The target is an HTH crp-type domain-containing protein from an unclassified Tenacibaculum.

Target sequence: MDKRLFEYLKLYTQKKNTNVIKLSHNELSKEIGTTREVISKILKQFELSGIVKLQFKQIELCKTDAYLE

Starting nanobody (VHH), numbered sequentially rather than by an antibody scheme: QVQLQESGGGLVQAGGSLRLSCAASGNISNINSYGWYRQAPGKEREFVAGIYNGLKFYADSVKGRFTISRDNAKNTVYLQMNSLKPEDTAVYYCAALDSATGETYWGQGTQVTVSS

Predicted complex (target, then binder):
């Protein structure tokens, strides 16, 4: 699930030519096909490790040179 | 629960190096996210470096000088700090997140002091 979310965020930023995802956790859960709670837990892990910055009504994807396995 | 124990801090001259260690113990099977944070006196705690399933991330202020790594056999995360500056002086904290519960665990911190 975390790999699918990470790839979705990357594709979103590429398509929109931005590093900011203006989607709620609930909206993301619907796009990914899971619950809001699962999305929130994964995003919390991403935030702790620096993959994203969680902001009011948006998510900022930080740049990386590697992929999730 | 989960315990995190930092070590490797100390006093070093500017330009020097230190390696911090964060040993994780307890119920660690769901720990996939680790971070190093630091807090200088009178300042807010700030992100330094993180590792998630092999992906590594760095604050802009430490890129090229610090390296995070993980030894899964030892359940230990490291922060190699090179080219240290007085501005790096802080208490360094290790943090880990349990993916099943969403709980975040913090170590007690280790002091790094960089003298000019």
């Amino acid at each position: 699930m975390d790999k699918r979310l990470f790839e979705y965020l990357k594709l979103y930023t590429q398509k929109k030519n931005t590093n900011v995802i203006k989607l709620s956790h609930n909206e993301l859960s619907k796009e990914i096909g899971t619950t809001r709670e699962v999305i929130s837990k994964i995003l919390k892990q991403f935030e702790l490790s620096g993959i994203v910055k969680l902001q009011f009504k948006q998510i900022e994807l930080c740049k990386t040179d590697a992929y999730l396995e | 629960q989960v315990q995190l124990q930092e070590s490797g801090g100390g006093l070093v001259q500017a330009g020097g190096s230190l390696r911090l260690s964060c040993a994780a113990s307890g119920n660690i099977s769901n720990i996939n996210s680790y971070g190093w944070y630091r807090q200088a006196p009178g300042k807010e705690r700030e992100f330094v470096a993180g590792i998630y399933n092999g992906l590594k991330f760095y604050a802009d202020s430490v890129k090229g000088r610090f390296t995070i790594s993980r030894d899964n056999a030892k359940n230990t995360v490291y922060l190699q700090m090179n080219s240290l500056k007085p501005e790096d002086t802080a208490v360094y904290y290790c943090a880990a997140l349990d993916s099943a519960t969403g709980e975040t665990y913090w170590g007690q911190g280790t002091q790094v002091t960089v003298s000019s």

All structures and effects described here came from comparing computed models of the complex, not from measurements.

The first round tested p.Leu55Val in CDR2, where the binder's leucine lay against target Phe6, Tyr67 and Leu68. Predicted binding was essentially unchanged, and the starting design remained the parent. The shorter valine only grazed target Ala66, which suggests that the leucine's contacts contributed little in this setting.

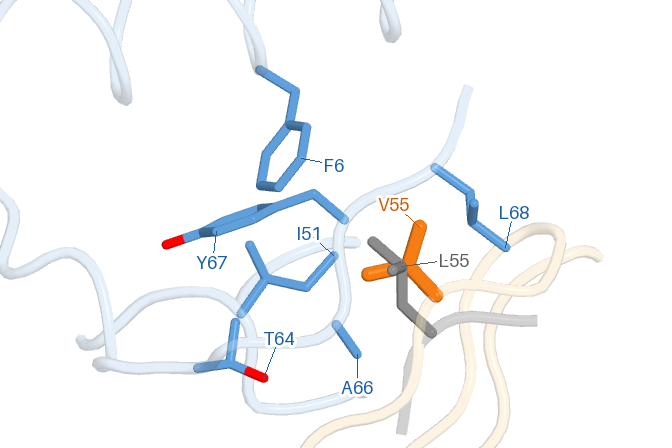
The p.Leu55Val site, with the old side chain in gray, the new one in orange, and target residues including Phe6, Ala66, Tyr67 and Leu68 in blue. The close-ups each come from a single predicted structure, whose polar contacts are dashed; the text counts only contacts that most of the models share.

Round 2 combined three CDR2 mutations, p.Ile51Ser/p.Tyr52Leu/p.Phe57Leu. Binder Ile51 had only brushed target Ser49, whereas Tyr52 hydrogen-bonded to target Asp2 and packed against Asp2, Gln45, Phe46, Ile51 and Leu68. Binder Phe57 rested on target Gly50, Ile51 and Thr64. Predicted binding was weaker, and the variant could not be placed reliably. Removing two aromatic rings may have cost too much packing, but no single mutation could be blamed.

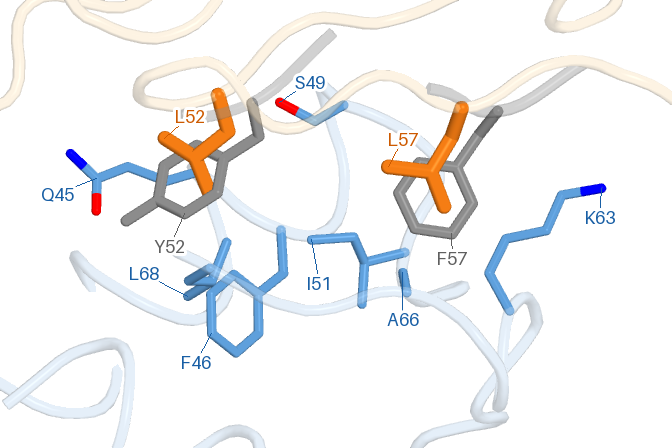
The p.Tyr52Leu/p.Phe57Leu sites near target Gln45, Phe46, Ile51 and Leu68.

In round 3, p.Tyr52Arg altered only that tyrosine, with its bond to target Asp2 and its broad packing. The mutation was predicted to destabilize the complex severely, and no dependable pose emerged. Arginine could in principle pair with aspartate, but a flexible, charged chain is probably a poor substitute for a ring among hydrophobic neighbors.

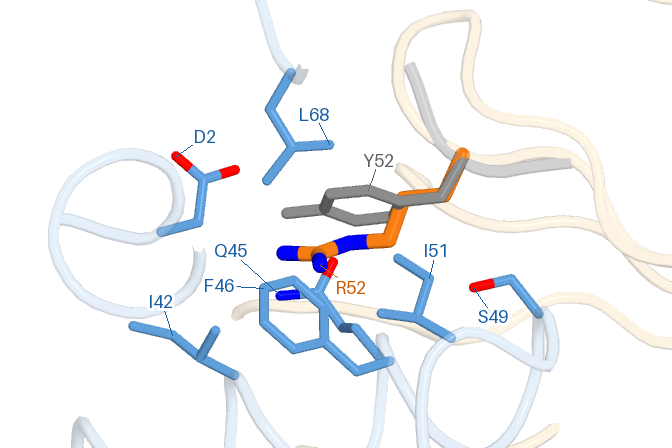
The p.Tyr52Arg variant laid onto the parent's pose, near target Asp2, Phe46, Ile51 and Leu68.

Round 4 introduced p.Ser33Phe in CDR1, where the serine lay against target Gln45 and hydrogen-bonded to its backbone. Predicted binding was reduced. The binder shifted, bringing Phe33 onto target Ser49. In the framework, Tyr37 lost its bond to the backbone of target Leu48, and Phe47 left target Ser49 and Gly50 for Lys63. New bonds from binder Asn32 to target Gln45 and binder Lys56 to target Tyr67 apparently did not compensate. The ring was probably too large for the original arrangement.

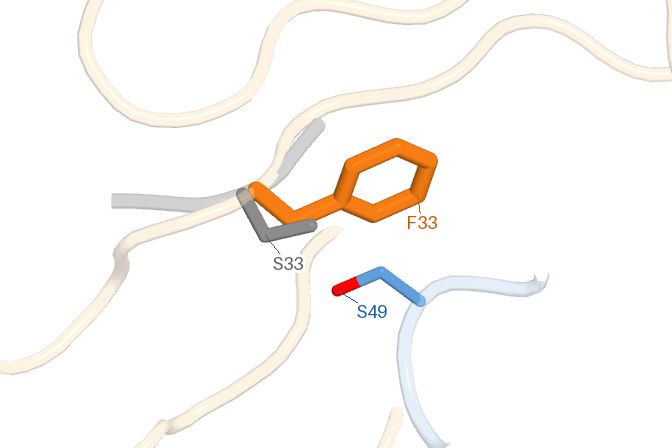
The p.Ser33Phe site beside target Ser49, with the parent laid onto the new pose.

Round 5 tried p.Ile51Ala/p.Tyr52Ala/p.Phe57Asp, replacing the binder's marginal Ile51 and the two rings that flanked target Ile51. Predicted binding was far weaker, with no trustworthy pose. Lost aromatic surface and a new charge near nonpolar residues were both plausible causes, and this combination could not separate them.

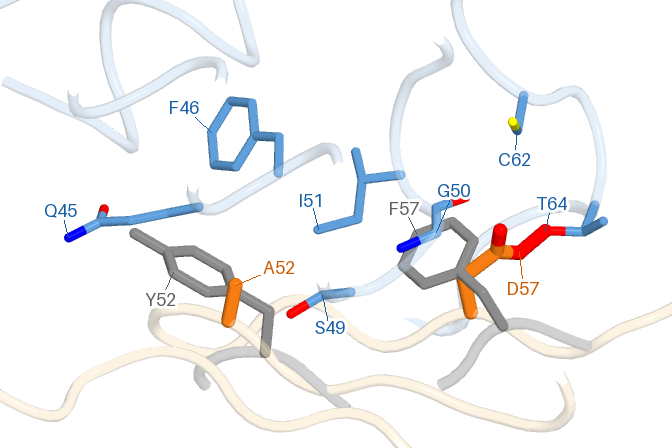
The p.Tyr52Ala/p.Phe57Asp sites near target Phe46, Gly50, Ile51 and Thr64.

Round 6 moved to CDR3 with p.Leu97Val, at a leucine that leaned on target Lys44 and Gln45. This was predicted to stabilize the complex greatly, and the variant became the parent. Val97 packed against target Gln45 and Leu48. A compact, beta-branched side chain probably sat more snugly against this helix, where Leu48 offered a hydrophobic partner.

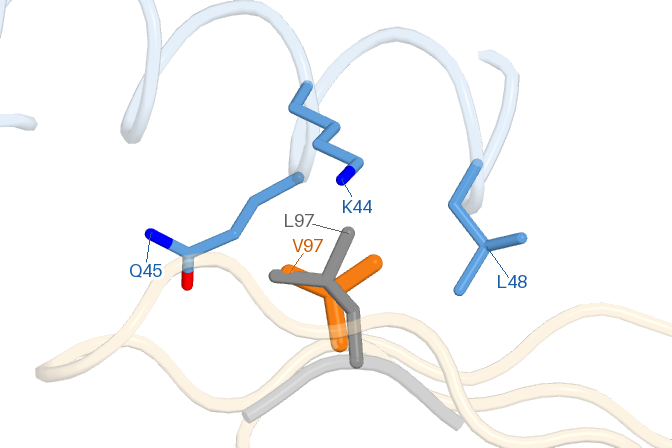
The p.Leu97Val site with target Lys44, Gln45 and Leu48.

In round 7, p.Val97Ile added one carbon to the valine touching target Gln45 and Leu48. Predicted binding was weaker, so valine stayed. Isoleucine reached target Lys44 as well as both of those residues, while binder Leu55 lost contact with target Leu68. Since both leucine and isoleucine fared worse than valine, size seemed to matter more here than touching additional residues.

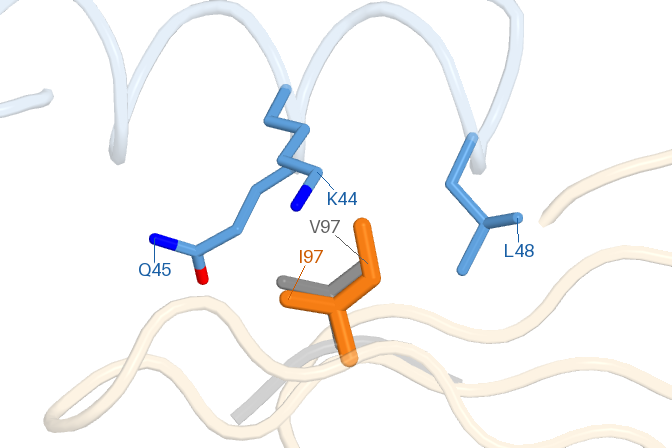
The p.Val97Ile site with target Lys44, Gln45 and Leu48.

Round 8 tested p.Tyr52Leu alone, replacing the ring that stretched from target Asp2 to Phe46, Ile51 and Leu68. Predicted binding fell sharply. Leucine retained only the Phe46 contact. Binder Leu55 came away from target Leu68, Phe57 traded target Gly50 for Ser49 and Ala66, and Tyr37 gained a bond to the backbone of target Glu47. Hydrophobicity alone was apparently not enough at position 52.

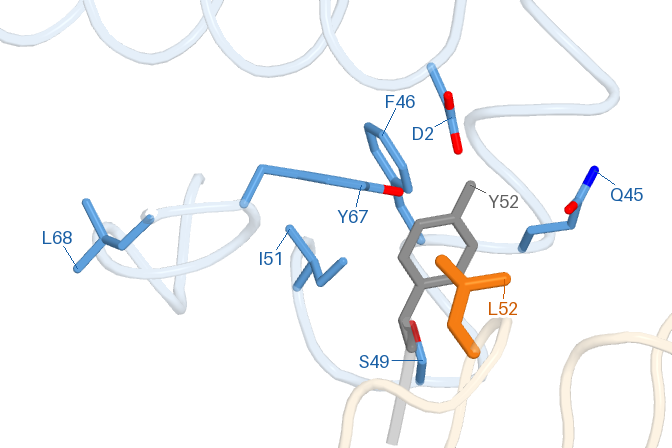
The p.Tyr52Leu site near target Asp2, Phe46, Ile51 and Leu68.

Round 9 brought p.Asn53Arg to CDR2. The asparagine had hydrogen-bonded to target Asp2 in the starting design but scarcely touched it in the current parent. Predicted binding was improved, and the mutation was carried forward. Arg53 formed a salt bridge with Asp2, probably because it supplied both reach and a complementary charge. Binder Ser33 and the backbone of binder Ile51 also gained bonds to target Ser49, and Leu55 packed against target Phe6.

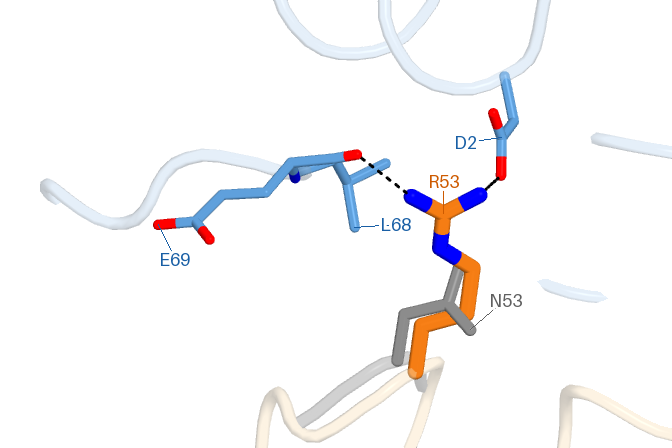
The p.Asn53Arg site near target Asp2, Leu68 and Glu69.

In round 10, p.Gly50Phe placed a ring at a CDR2 glycine that made only glancing contact with target Ser49. The complex was predicted to be much less stable, and its pose was uncertain. The glycine may have left room for the target to approach, so a sparsely contacting position was not necessarily a cavity to fill.

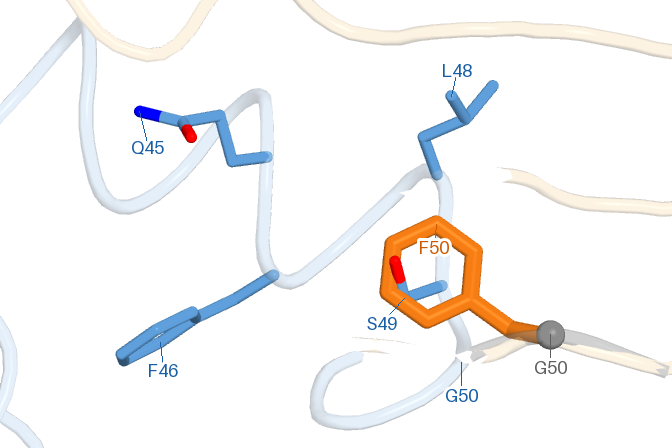
The p.Gly50Phe variant laid onto the parent's pose, near target Leu48, Ser49 and Gly50.

Round 11 tried p.Tyr52Ile at the tyrosine, which still had its bond to target Asp2 and all its packing partners. Predicted binding was greatly reduced. Isoleucine touched target Gln45, Phe46 and Ser49 but missed Asp2, Ile51 and Leu68. Binder Phe57 slid from target Gly50 and Thr64 toward Lys63 and Ala66, and the binder exchanged a backbone bond to target Ser49 for one to Lys63. Like leucine, isoleucine seemed unable to span the site.

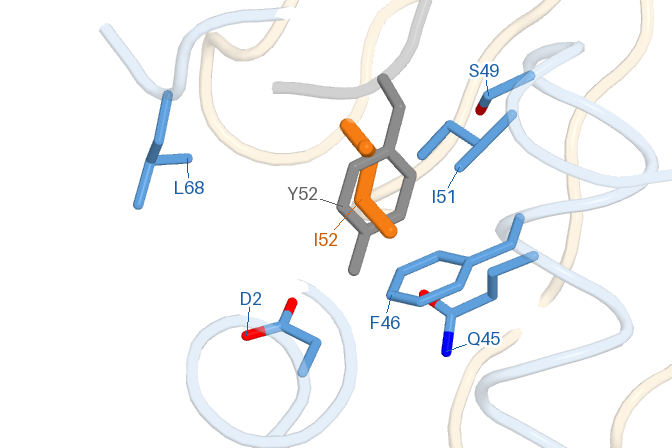
The p.Tyr52Ile site near target Asp2, Gln45, Phe46 and Ser49.

Round 12 combined p.Ser33Asp/p.Gly50Val/p.Ala100Ile. Binder Ser33 had bonded to target Ser49 and the Gln45 backbone, binder Gly50 had skimmed Ser49, and the backbone of Ala100 in CDR3 had bonded to target Lys41. Predicted binding was much weaker, and no reliable pose was found. Crowding at position 50 would fit the phenylalanine result, although the new charge at 33 or the bulk at 100 could also have contributed.

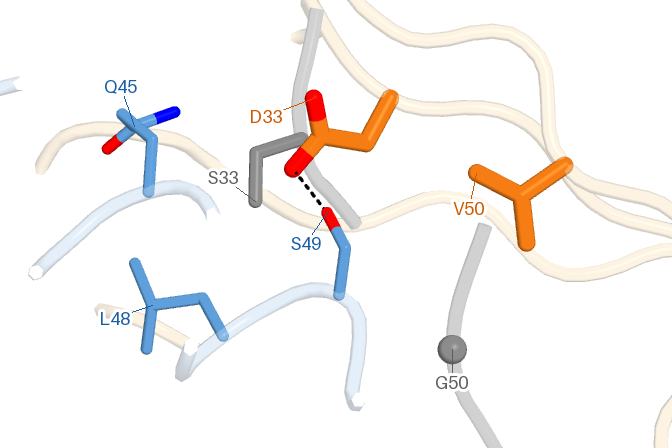
The p.Ser33Asp/p.Gly50Val sites near target Gln45, Leu48 and Ser49.

Round 13 tested p.Ser33Ala/p.Phe57Asn/p.Ala100Val. This replaced the serine bonded to target Gln45 and Ser49, the ring lying on target Gly50, Ile51 and Thr64, and the alanine whose backbone held target Lys41. Predicted binding was stronger, and all three mutations entered the parent. Ala33 still packed against Gln45, Val100 kept the backbone bond, and Asn57 lay on target Gly50 while bonding to the Ser49 backbone.

Nearby, binder Leu55 gained contacts with target Ile51 and Lys63, and the Lys56 backbone bonded to Lys63, although binder Ile51 lost its bond to Ser49. A small amide may suit the exposed backbone where the target helix ends, but none of the three mutations was tested alone.

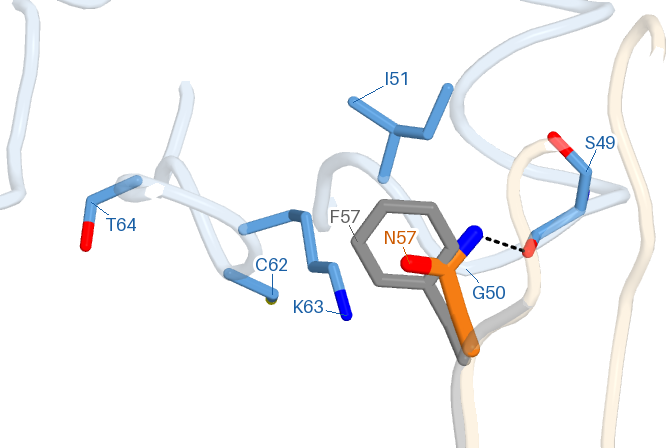
The p.Phe57Asn site near target Ser49, Gly50, Ile51 and Lys63.

In round 14, p.Ile51Leu changed the binder isoleucine that only brushed target Ser49. Predicted binding stayed about the same, and the parent was kept. Leucine made equally little contact, as might be expected at a position contributing little directly. Binder Val97 lost a contact with target Lys44, which it had by then acquired, at no evident cost.

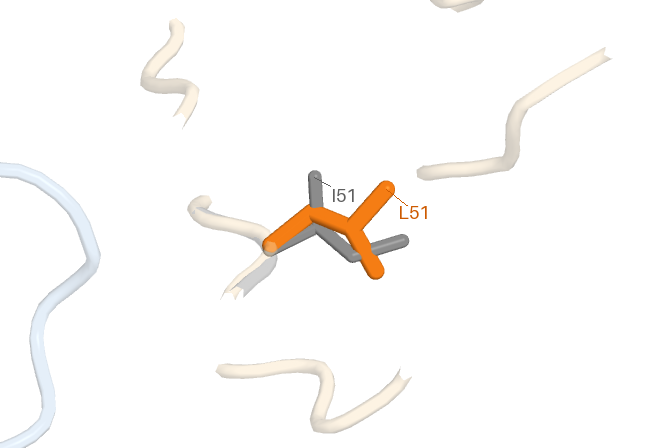
The p.Ile51Leu site, with no target residue close enough to be drawn.

Round 15 introduced p.Tyr34Gln in CDR1, where the tyrosine made only faint contact with target Leu48 and Ser49. There was no appreciable change in predicted binding, so the mutation was not retained. Glutamine was just as peripheral, and binder Val97 again lost target Lys44. This ring appeared to matter little to the interface.

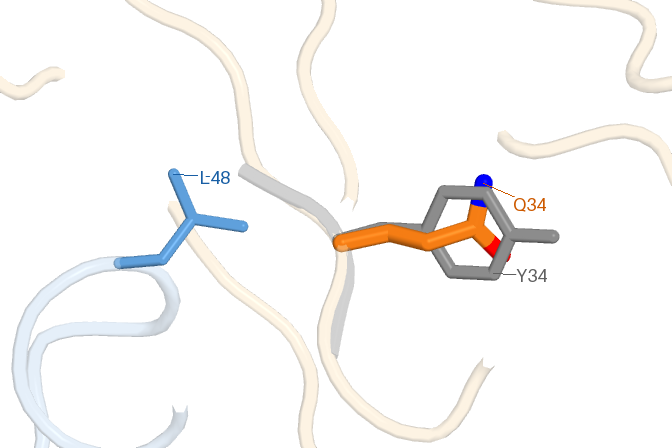
The p.Tyr34Gln site near target Leu48.

Round 16 tested p.Ser99Pro at a CDR3 serine that grazed target Lys41 and Gln45. Predicted binding was again effectively unchanged, and serine stayed. Proline kept the same light contacts, while binder Thr104 lost a hydrogen bond to target Lys44. The loop apparently tolerated the more rigid residue without benefiting from it.

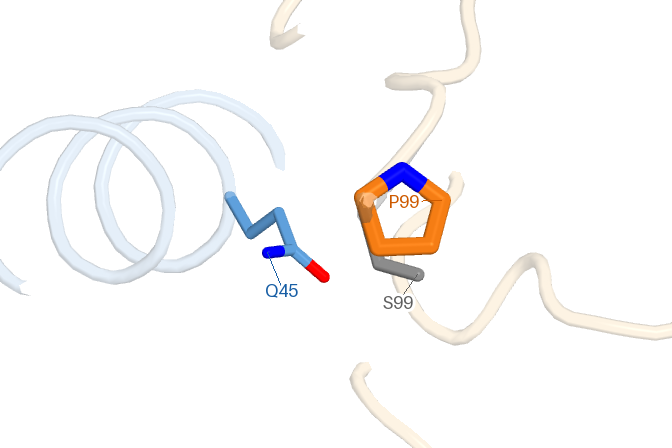
The p.Ser99Pro site near target Gln45.

In round 17, p.Tyr52Gly removed the side chain that bonded to target Asp2 and lay against Gln45, Phe46, Ile51 and Leu68. This was predicted to destabilize the complex markedly. Glycine made no consistent contact, binder Leu55 lost target Lys63 and Leu68, and the Lys56 backbone lost its bond to Lys63. The tyrosine probably helped position the surrounding loop as well as making its own contacts.

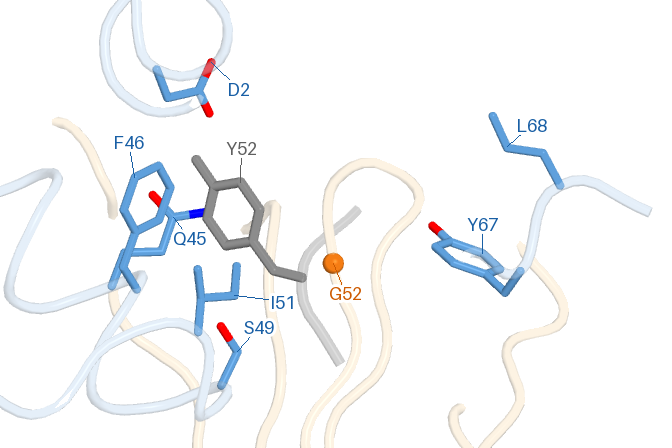
The p.Tyr52Gly site near target Asp2, Gln45, Phe46, Ile51 and Leu68.

Round 18 tried p.Arg53Tyr at the arginine paired with target Asp2. Predicted binding was reduced. Tyrosine hardly touched Asp2, and binder Leu55 and Lys56 both let go of target Lys63, although Asn57 gained contact with target Ile51. Together with the asparagine comparison, this suggested that position 53 benefited from positive charge.

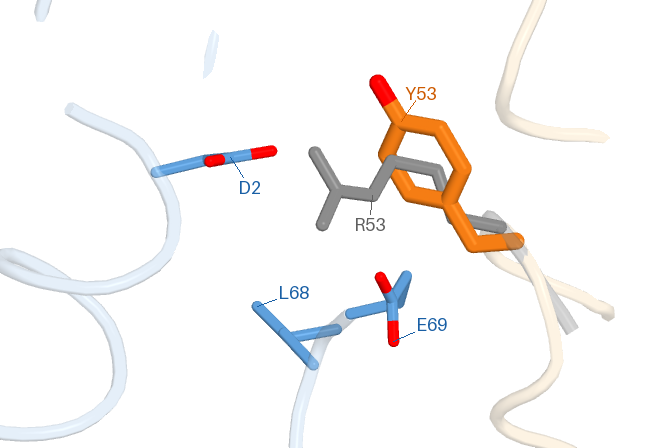
The p.Arg53Tyr site near target Asp2, Leu68 and Glu69.

The best design was therefore the parent from round 13, carrying p.Ser33Ala/p.Asn53Arg/p.Phe57Asn/p.Leu97Val/p.Ala100Val. Its interface was modelled with confidence, and its predicted binding was far stronger than that of the starting nanobody.

Final sequence: QVQLQESGGGLVQAGGSLRLSCAASGNISNINAYGWYRQAPGKEREFVAGIYRGLKNYADSVKGRFTISRDNAKNTVYLQMNSLKPEDTAVYYCAAVDSVTGETYWGQGTQVTVSS

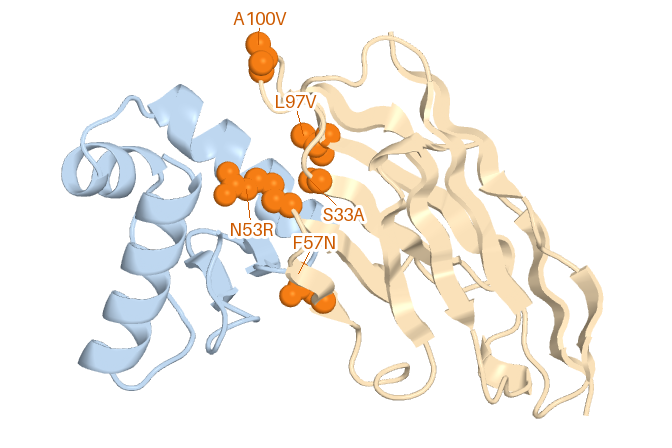
The whole final complex, with the target in pale blue, the binder in pale orange and the side chains that differ from the start as orange spheres.

Against this target, the predictions favored tyrosine at binder position 52, with its ring against target Gln45, Phe46, Ile51 and Leu68 and a hydrogen bond to Asp2. They also favored arginine at 53 to pair with that aspartate, and a compact valine at 97 against target Gln45 and Leu48. Ala33, Asn57 and Val100 were favored as a set. In the final model, framework Tyr37 and Phe47 covered target Leu48 to Gly50, binder Leu55 and Lys56 engaged the region around target Lys63, and CDR3 hydrogen-bonded to target Lys41 and Lys44.

The predictions disfavored every tested replacement of Tyr52, large rings at binder positions 33 and 50, loss of the charge at 53, and the larger leucine or isoleucine at 97. The single mutations tried at binder positions 34, 51, 55 and 99 made little difference to predicted binding.